# Mutating a minibinder against an Actinoplanes ricin B lectin domain protein

The target is a ricin B lectin domain-containing protein from Actinoplanes.

Target sequence: MRSIFRWFAVLVASALGAAVGPLPASAQASQNLWNAKSDWCLESQNQANVEVFMSECISGQREQKWVLVPAAGGHPNDYLIKPENDTGLCLDQHYSTSGPTTLLRAWQCTGVLNQRWIISVGPTANTIMNARSVWCLDQSHADNNTVPTSTVVAWPRCHLQDNQQWFNGVR

Starting binder sequence: MTLREEFDKFRDEFKEAYKTDYDKAIELSKEFAKKHGLDEDEFVYYMGAVAFVTKGNEKAMEKGFEEVFEAVEEALQ

Predicted starting complex, target first:
Amino acid sequence: MRSIFRWFAVLVASALGAAVGPLPASAQASQNLWNAKSDWCLESQNQANVEVFMSECISGQREQKWVLVPAAGGHPNDYLIKPENDTGLCLDQHYSTSGPTTLLRAWQCTGVLNQRWIISVGPTANTIMNARSVWCLDQSHADNNTVPTSTVVAWPRCHLQDNQQWFNGVR
Amino acid sequence: MTLREEFDKFRDEFKEAYKTDYDKAIELSKEFAKKHGLDEDEFVYYMGAVAFVTKGNEKAMEKGFEEVFEAVEEALQ
């Protein structure tokens, strides 16, 4: 199979960068990621192969802090999403032998596409798509989409409603 | 059909499917990649990235697709 990754990285910067800007450099500082519908924060237990989840934001809580690191050689909107102060873990969409699943976890960073996330900066909030599956980061809501849950998934449809909208910064 | 003609046909079908049938858009991308011996995951990534990042800006989207075509051409040399 022939790879286009190296050539695309060389060619992409001017056209796509002009249309949609990358996150500001300050977004690479330790920060929260929170859902626009619930105002809940993305959280990890900082352990490999442990599912990430949503919980109410707690000021200063380390497990709710993330670093968005531009992925080397990729599209300018392409990031690793890493737990704060963790040496080598990345937000990872699980893949089975039959394809992507909805499961999100912290996993050892290996440079694979399912650990890379495309962030499209909107006027108020951002949308976040897995680079491999092209599925979108989504906080699940119960009771006819009105009650937030702790479940966060990569969802196969990027409908971009508010439960697929995310803020980054200090909360 | 030339590579250009095949890509242009695929691109037009992808753009239409991406609007309402995301699974079809992904499948079209995998079929094009498979036919031309390209890495399926990478090709899906680049098509999806262009469409996702440039949503709502048709000129930027077309320019992004042209960059994908150039990368395909280089990979197939």
């Amino acid at each position: 199979m022939r790879s286009i990754f190296r050539w695309f990285a060389v060619l992409v910067a001017s056209a796509l960068g002009a249309a949609v800007g990358p996150l500001p450099a300050s977004a690479q500082a330790s920060q929260n990621l929170w859902n626009a519908k619930s105002d809940w924060c993305l959280e990890s237990q900082n352990q490999a192969n442990v599912e990430v989840f949503m919980s109410e934001c707690i000021s200063g809580q380390r497990e709710q802090k993330w670093v968005l690191v531009p992925a080397a050689g990729g599209h300018p909107n392409d990031y690793l999403i890493k737990p704060e102060n963790d040496t080598g873990l990345c937000l990872d969409q699980h893949y089975s032998t039959s394809g992507p699943t909805t499961l999100l976890r912290a996993w050892q960073c290996t440079g694979v596409l399912n650990q890379r996330w495309i962030i499209s900066v909107g006027p108020t909030a951002n949308t976040i798509m897995n680079a491999r599956s092209v599925w979108c980061l989504d906080q699940s809501h119960a009771d006819n989409n009105t009650v937030p849950t702790s479940t966060v998934v990569a969802w196969p449809r990027c409908h971009l409603q508010d439960n697929q909208q995310w803020f980054n910064g200090v909360r | 059909m030339t590579l250009r003609e095949e890509f242009d046909k695929f691109r037009d079908e992808f753009k239409e499917a991406y609007k309402t049938d995301y699974d079809k858009a992904i499948e079209l991308s995998k079929e094009f990649a498979k036919k031309h011996g390209l890495d399926e995951d990478e090709f899906v990534y680049y098509m999806g990235a262009v469409a996702f990042v440039t949503k709502g800006n048709e000129k930027a989207m077309e320019k992004g697709f042209e960059e994908v075509f150039e990368a395909v051409e280089e990979a197939l040399q």

All structures and binding effects described here are computed rather than measured.

## Trial 1: F52Y

F52Y weakens predicted binding relative to the starting design. Binder Phe52, on helix 3, sits against target Ile118, Ser120, Thr127, Met129 and Cys136. The mutant cannot be placed reliably, but this largely nonpolar patch may have no room or partner for an added hydroxyl.

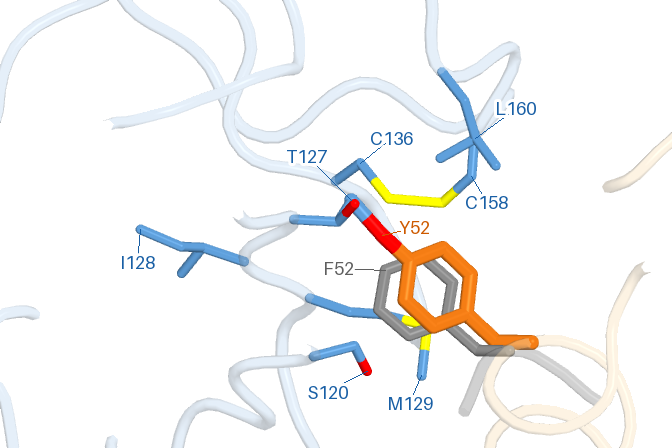
F52Y near target Ser120, Thr127, Met129 and Cys136, with the old side chain gray, the new one orange and target residues blue. Dashes in these pictures mark polar contacts in a single prediction; the text goes by what most predictions agree on, which may be fewer bonds.

## Trial 2: E42S

Predicted affinity decreases with E42S. Binder Glu42, on helix 3, hydrogen-bonds to target Ser3 and the Ile4 backbone and rests against Phe5. Serine is probably too short to reach these partners, although the mutant's binding geometry is uncertain.

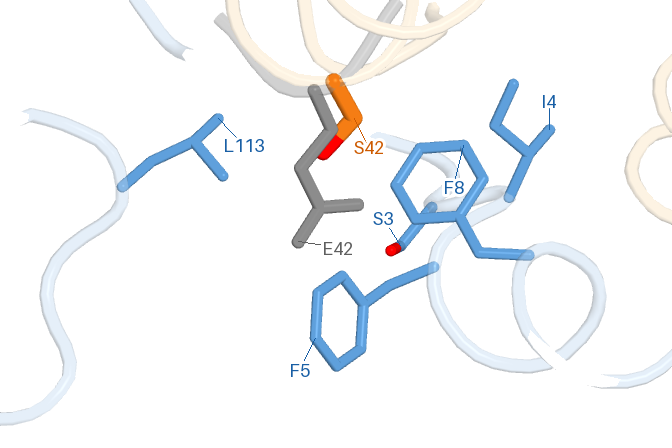
E42S beside target Ser3, Ile4 and Phe5.

## Trial 3: K55L/L76Y

K55L/L76Y gives a predicted loss. The binder's loop residue Lys55 lies against target Leu160, and its helix 4 residue Leu76 against target Arg2. Leucine might seem a natural partner for Leu160, but no dependable complex emerges, and either mutation could be responsible.

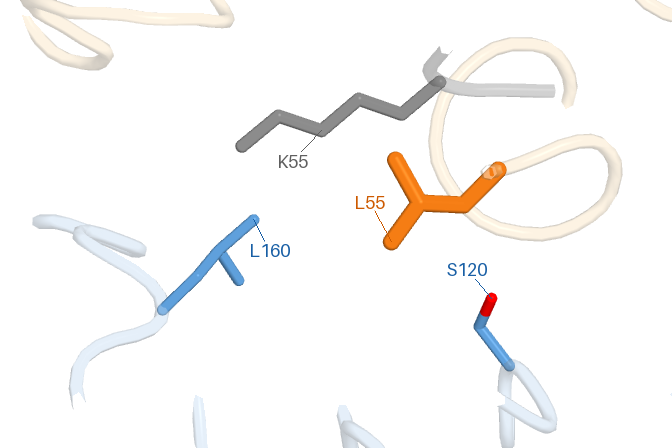
K55L with target Ser120 and Leu160.

## Trial 4: D39T/E40S

With D39T/E40S, predicted binding is weaker. Binder Asp39 shares a backbone hydrogen bond with target Arg2, while binder Glu40 only grazes target Met1. The new contacts are unresolved. Since threonine could make the same backbone bond, the cost may lie in altered shape or lost charge where helix 3 begins.

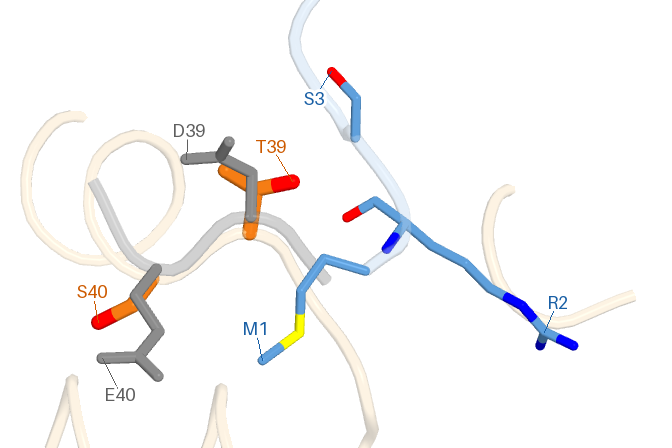
D39T/E40S alongside target Met1, Arg2 and Ser3.

## Trial 5: E40N/A71I

E40N/A71I decreases predicted affinity. Binder Glu40 has little contact to lose, whereas Ala71, on helix 4, meets target Phe8. Branched isoleucine may fit awkwardly there, but with two mutations and no trustworthy model this remains a guess.

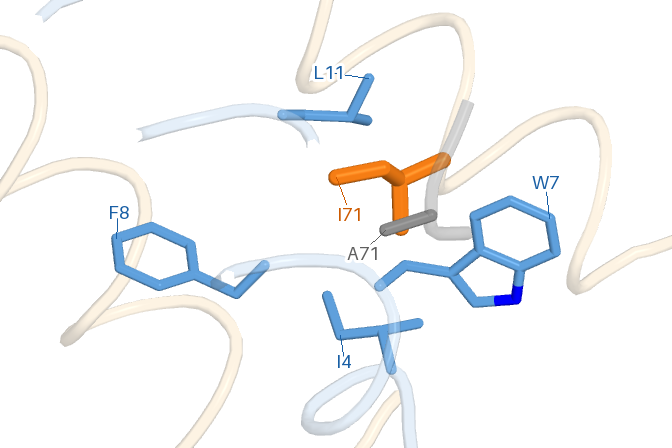
A71I among target Ile4, Trp7, Phe8 and Leu11.

## Trial 6: V44S/F52Y

A large predicted loss follows V44S/F52Y. Binder Val44, on helix 3, makes a hydrophobic contact with target Val134, and the mutant has no reliable placement. Because F52Y alone costs less, putting a small polar serine at position 44 probably adds to the damage.

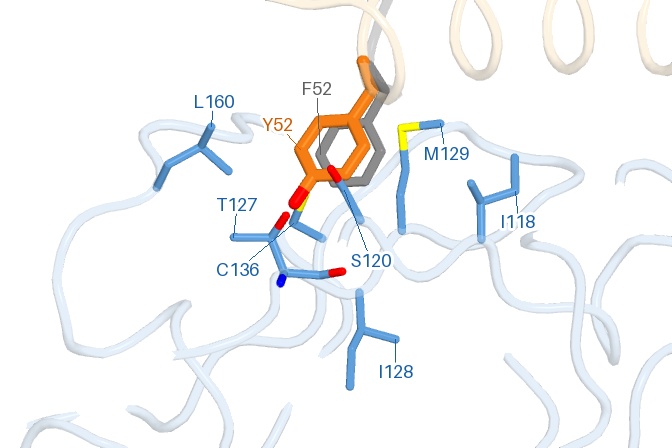
F52Y laid onto the earlier design's pose, near target Ile118, Thr127, Met129 and Cys136.

## Trial 7: Y46E/V72M

Predicted binding is stronger with Y46E/V72M, which replaces the starting sequence as the working design. Binder Tyr46, on helix 3, contacts target Ile4, Phe5 and Phe8 and hydrogen-bonds to the Phe5 backbone. Glu46 keeps the Phe8 contact and hydrogen-bonds to target His75, as binder Tyr45 now does too.

On helix 4, Met72 brushes target Ile4 where valine has no lasting contact, and binder Leu76 stops packing against target Arg2. The polar links to His75 plausibly explain the gain, though neither mutation is tested alone.

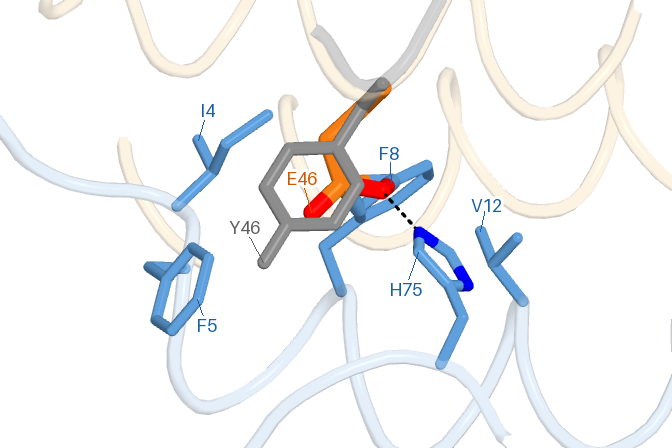
Y46E with target Ile4, Phe5, Phe8 and His75.

## Trial 8: G64M

G64M brings a predicted loss against the working design. Binder Gly64, on helix 4, only skims target Val12 and Ala15. A side chain might obstruct this approach, but the mutant complex is too uncertain to show it.

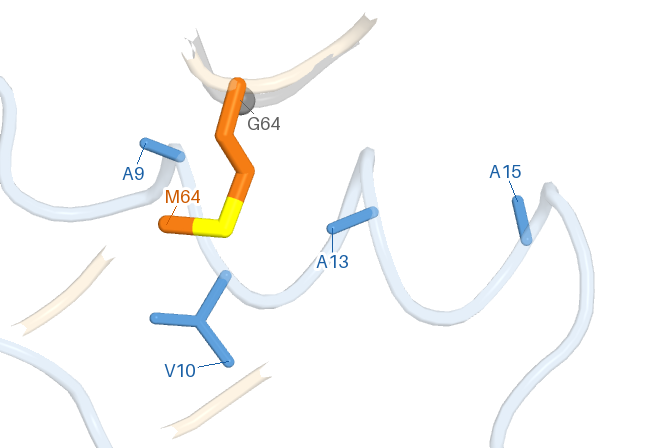
G64M near target Ala9, Val10, Ala13 and Ala15.

## Trial 9: E74A/L76Q

Predicted affinity decreases for E74A/L76Q. At the end of binder helix 4, Glu74 leans on target Trp7 and the Leu76 backbone hydrogen-bonds to target Arg2. Neither replacement holds a contact. Binder Ala75 also loses its bond to Arg2, and binder Glu67 loses interactions with target Val12 and Ala15, suggesting that the helix loosens more widely.

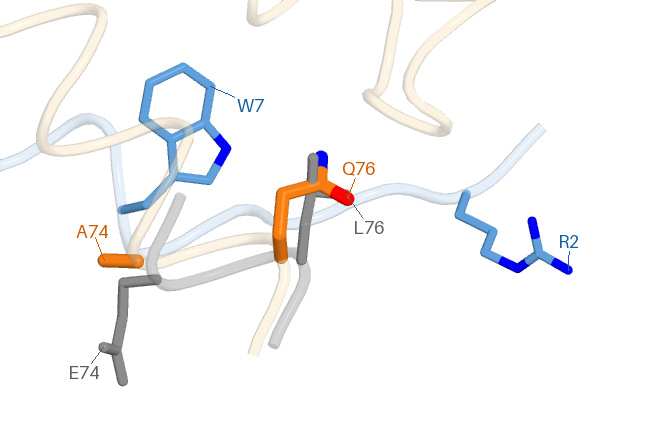
E74A/L76Q beside target Arg2 and Trp7.

## Trial 10: K55H/G64F

K55H/G64F makes predicted binding weaker. Binder His55 retains lysine's hydrogen bond to target Ser120 but gives up Leu160, while binder Phe64 reaches target Leu11. A salt bridge appears between binder Asp23 and target Arg157, yet binder Tyr22, Tyr45 and Ala60 lose interactions with target Arg157, His75 and Ala19, respectively. The new contacts apparently fail to compensate.

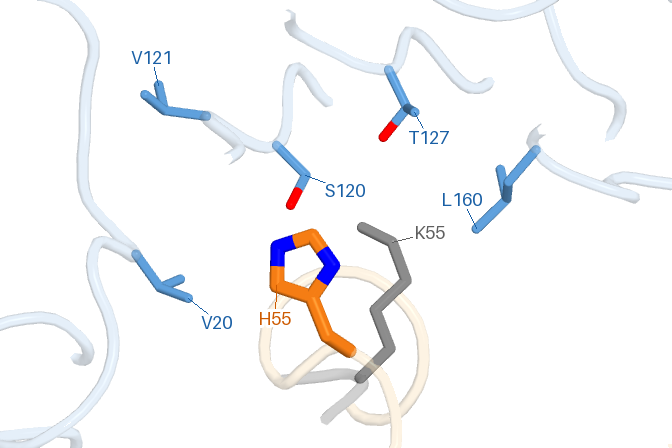
K55H near target Ser120, Thr127 and Leu160.

## Trial 11: D39L/E42L

D39L/E42L produces a large predicted loss. Binder Asp39 pairs with the backbone of target Arg2, and binder Glu42 hydrogen-bonds to target Ser3 and the backbones of Ile4 and Phe5. No convincing arrangement is found for the mutant. Leucine's side chain cannot accept hydrogen bonds, a likely cost that agrees with E42S, although D39L may contribute.

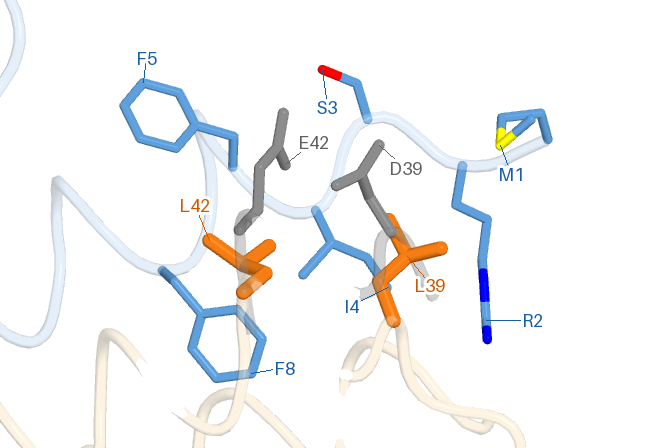
D39L/E42L against target Arg2, Ser3, Ile4 and Phe5.

## Trial 12: E67F

Predicted affinity decreases sharply with E67F. Binder Glu67, on helix 4, lies along target Leu11, Val12 and Ala15 and hydrogen-bonds to the backbones of the latter two. The mutant's position is unclear, but a ring cannot supply those bonds, which may matter more than matching the nonpolar neighbors.

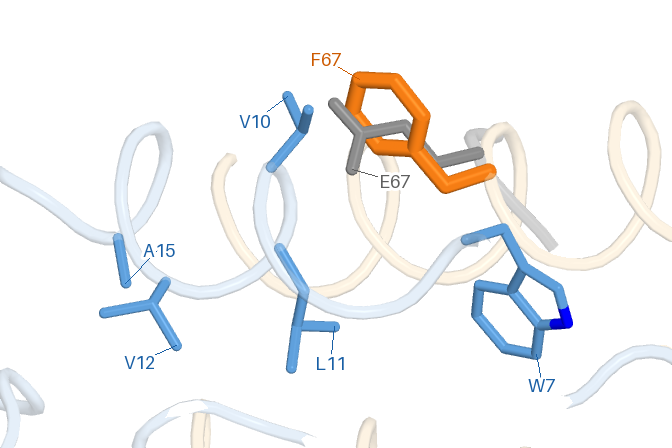
E67F among target Leu11, Val12 and Ala15.

## Trial 13: G64A

G64A leaves predicted binding much weaker. It adds just a methyl group where binder Gly64 passes target Val12 and Ala15, yet yields no reliable complex. Every replacement tried here accompanies a loss, but alanine costs more than the larger methionine, so simple crowding does not explain the pattern.

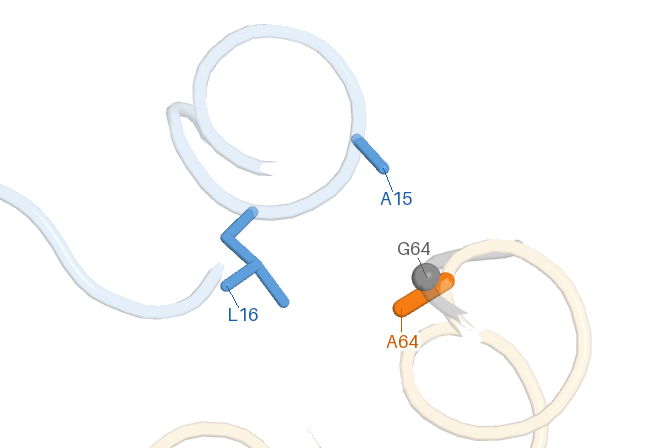
G64A next to target Ala15 and Leu16.

## Trial 14: E46I/E70Y

The result of E46I/E70Y is a large predicted loss. Binder Glu46 touches target Phe8 and hydrogen-bonds to His75, while binder Glu70, on helix 4, scarcely reaches target Leu11. Isoleucine cannot keep the His75 bond. That is a plausible cause, though the mutant's contacts are undetermined and E70Y may share the blame.

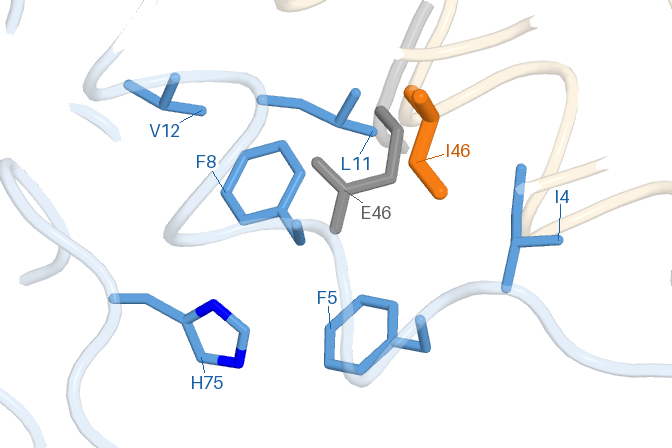
E46I near target Phe5, Phe8 and His75.

## Trial 15: A71K

A71K gives a large predicted gain and joins the working design. Binder Ala71 nestles against target Trp7 and Phe8, whereas Lys71 only grazes target Val10 and His75. Elsewhere, binder Tyr45 gains hydrogen bonds to target Arg116 and the His75 backbone, and binder Val50 meets target Leu16. Binder Gly37 and Asp39 lose their bonds to target Arg2, as binder Glu42 does to target Ser3. The benefit seems to come from a rearranged interface, since lysine's own contacts explain little.

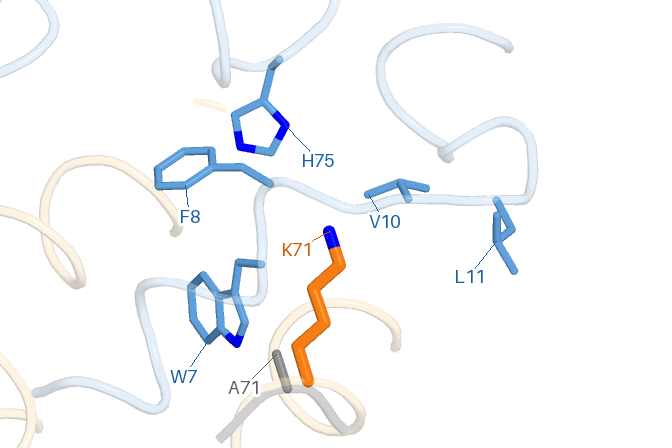
A71K with target Trp7, Phe8, Val10 and His75.

## Trial 16: D23E/G48F

Predicted affinity increases with D23E/G48F, and both mutations enter the working design. On binder helix 3, Gly48 hardly reaches target Met129 and Val134, but Phe48 settles against both. The bonds from binder Gly37, Asp39 and Glu42 to target Arg2 and Ser3 return. Binder position 23, on helix 2, has no persistent contact before or after, so a ring filling a hydrophobic gap is the likelier explanation, although G48F is not isolated.

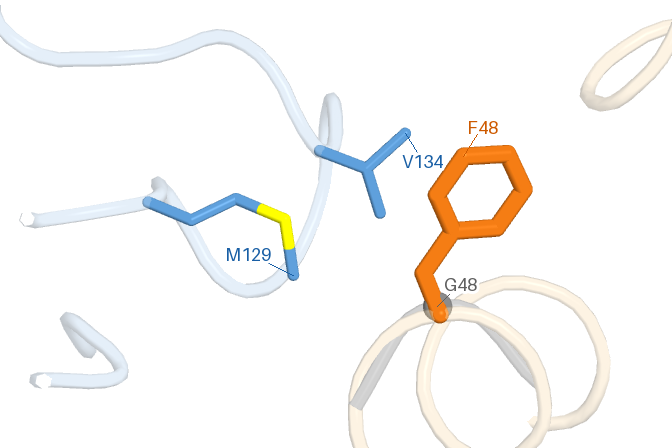
G48F beside target Met129 and Val134.

## Trial 17: L38I/F48L

Predicted binding is far weaker with L38I/F48L. Binder loop residue 38 trades target Ile4 for Trp7, which binder Lys71 also picks up. Binder Leu48 still touches target Met129 and Val134, but binder Tyr22 loses Val134, and the loop's backbone bonds to target Arg2 disappear. Either mutation could drive these shifts.

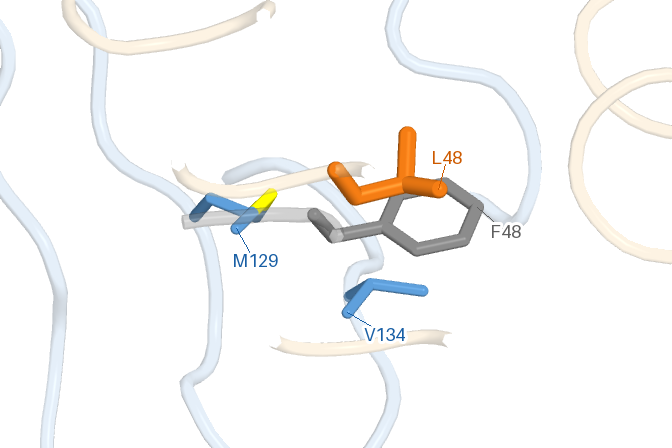
F48L from the double mutant, with target Met129 and Val134.

## Trial 18: F48L

F48L alone causes a large predicted loss, so L38I is not needed for one. Leucine keeps target Met129 and Val134 as partners, but binder Asp41, Glu42 and Tyr45 lose packing with target Arg132, Ser3 and Phe5, respectively. New contacts with target Trp7 and Leu160 do not make up for this. Phenylalanine's broad, flat ring may seat helix 3 in a way leucine cannot.

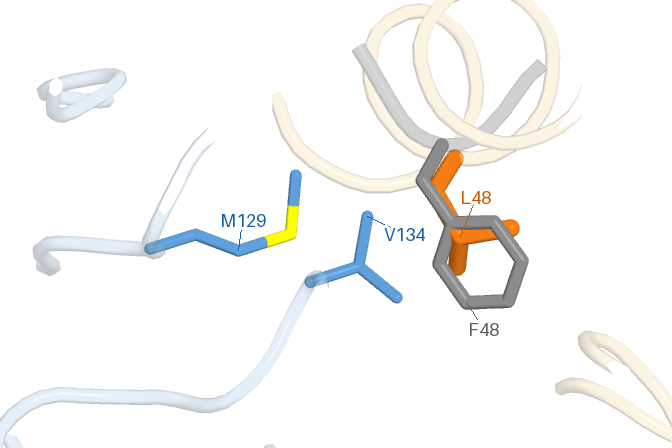
F48L next to target Met129 and Val134.

## The final design

The best design overall comes from trial 16 and carries D23E/Y46E/G48F/A71K/V72M. Its predicted binding is much stronger than the starting design's, and its interface is modelled with confidence.

Final binder sequence: MTLREEFDKFRDEFKEAYKTDYEKAIELSKEFAKKHGLDEDEFVYEMFAVAFVTKGNEKAMEKGFEEVFEKMEEALQ

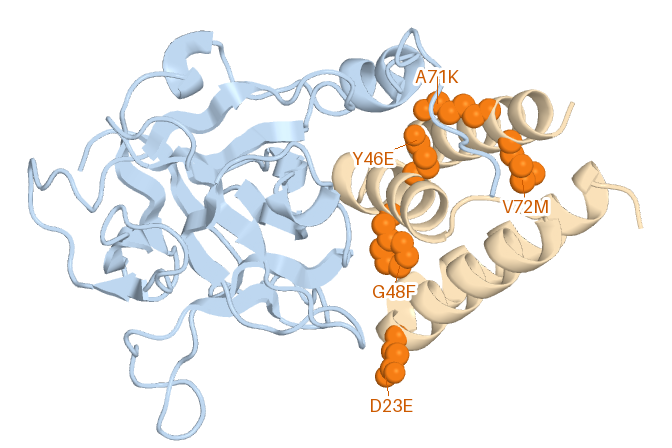
The whole final complex, with the target pale blue, the binder pale orange and side chains that differ from the start as orange spheres.

## What this target wants from a binder

The predictions favor an aromatic face on binder helix 3. Phe48 covers target Met129 and Val134, Phe52 occupies the patch around target Ile118 and Cys136, and Tyr45 combines packing with hydrogen bonds to target His75, Asp78 and Arg116. Binder Tyr22, Ile26 and Val44 add nonpolar contact around target Val134.

Around this core they favor glutamates: binder Glu42 for target Ser3 and the adjacent backbone, Glu46 for target His75, and Glu67 near target Ala15. Lysine is preferred to alanine at binder position 71, apparently through indirect effects.

They argue against shortening binder Glu42, making these glutamates hydrophobic, adding a hydroxyl to Phe52, reducing Phe48 to leucine or giving Gly64 a side chain. On the less direct evidence of paired mutations, they also favor keeping binder Val44 nonpolar and preserving Lys55, Glu74 and Leu76.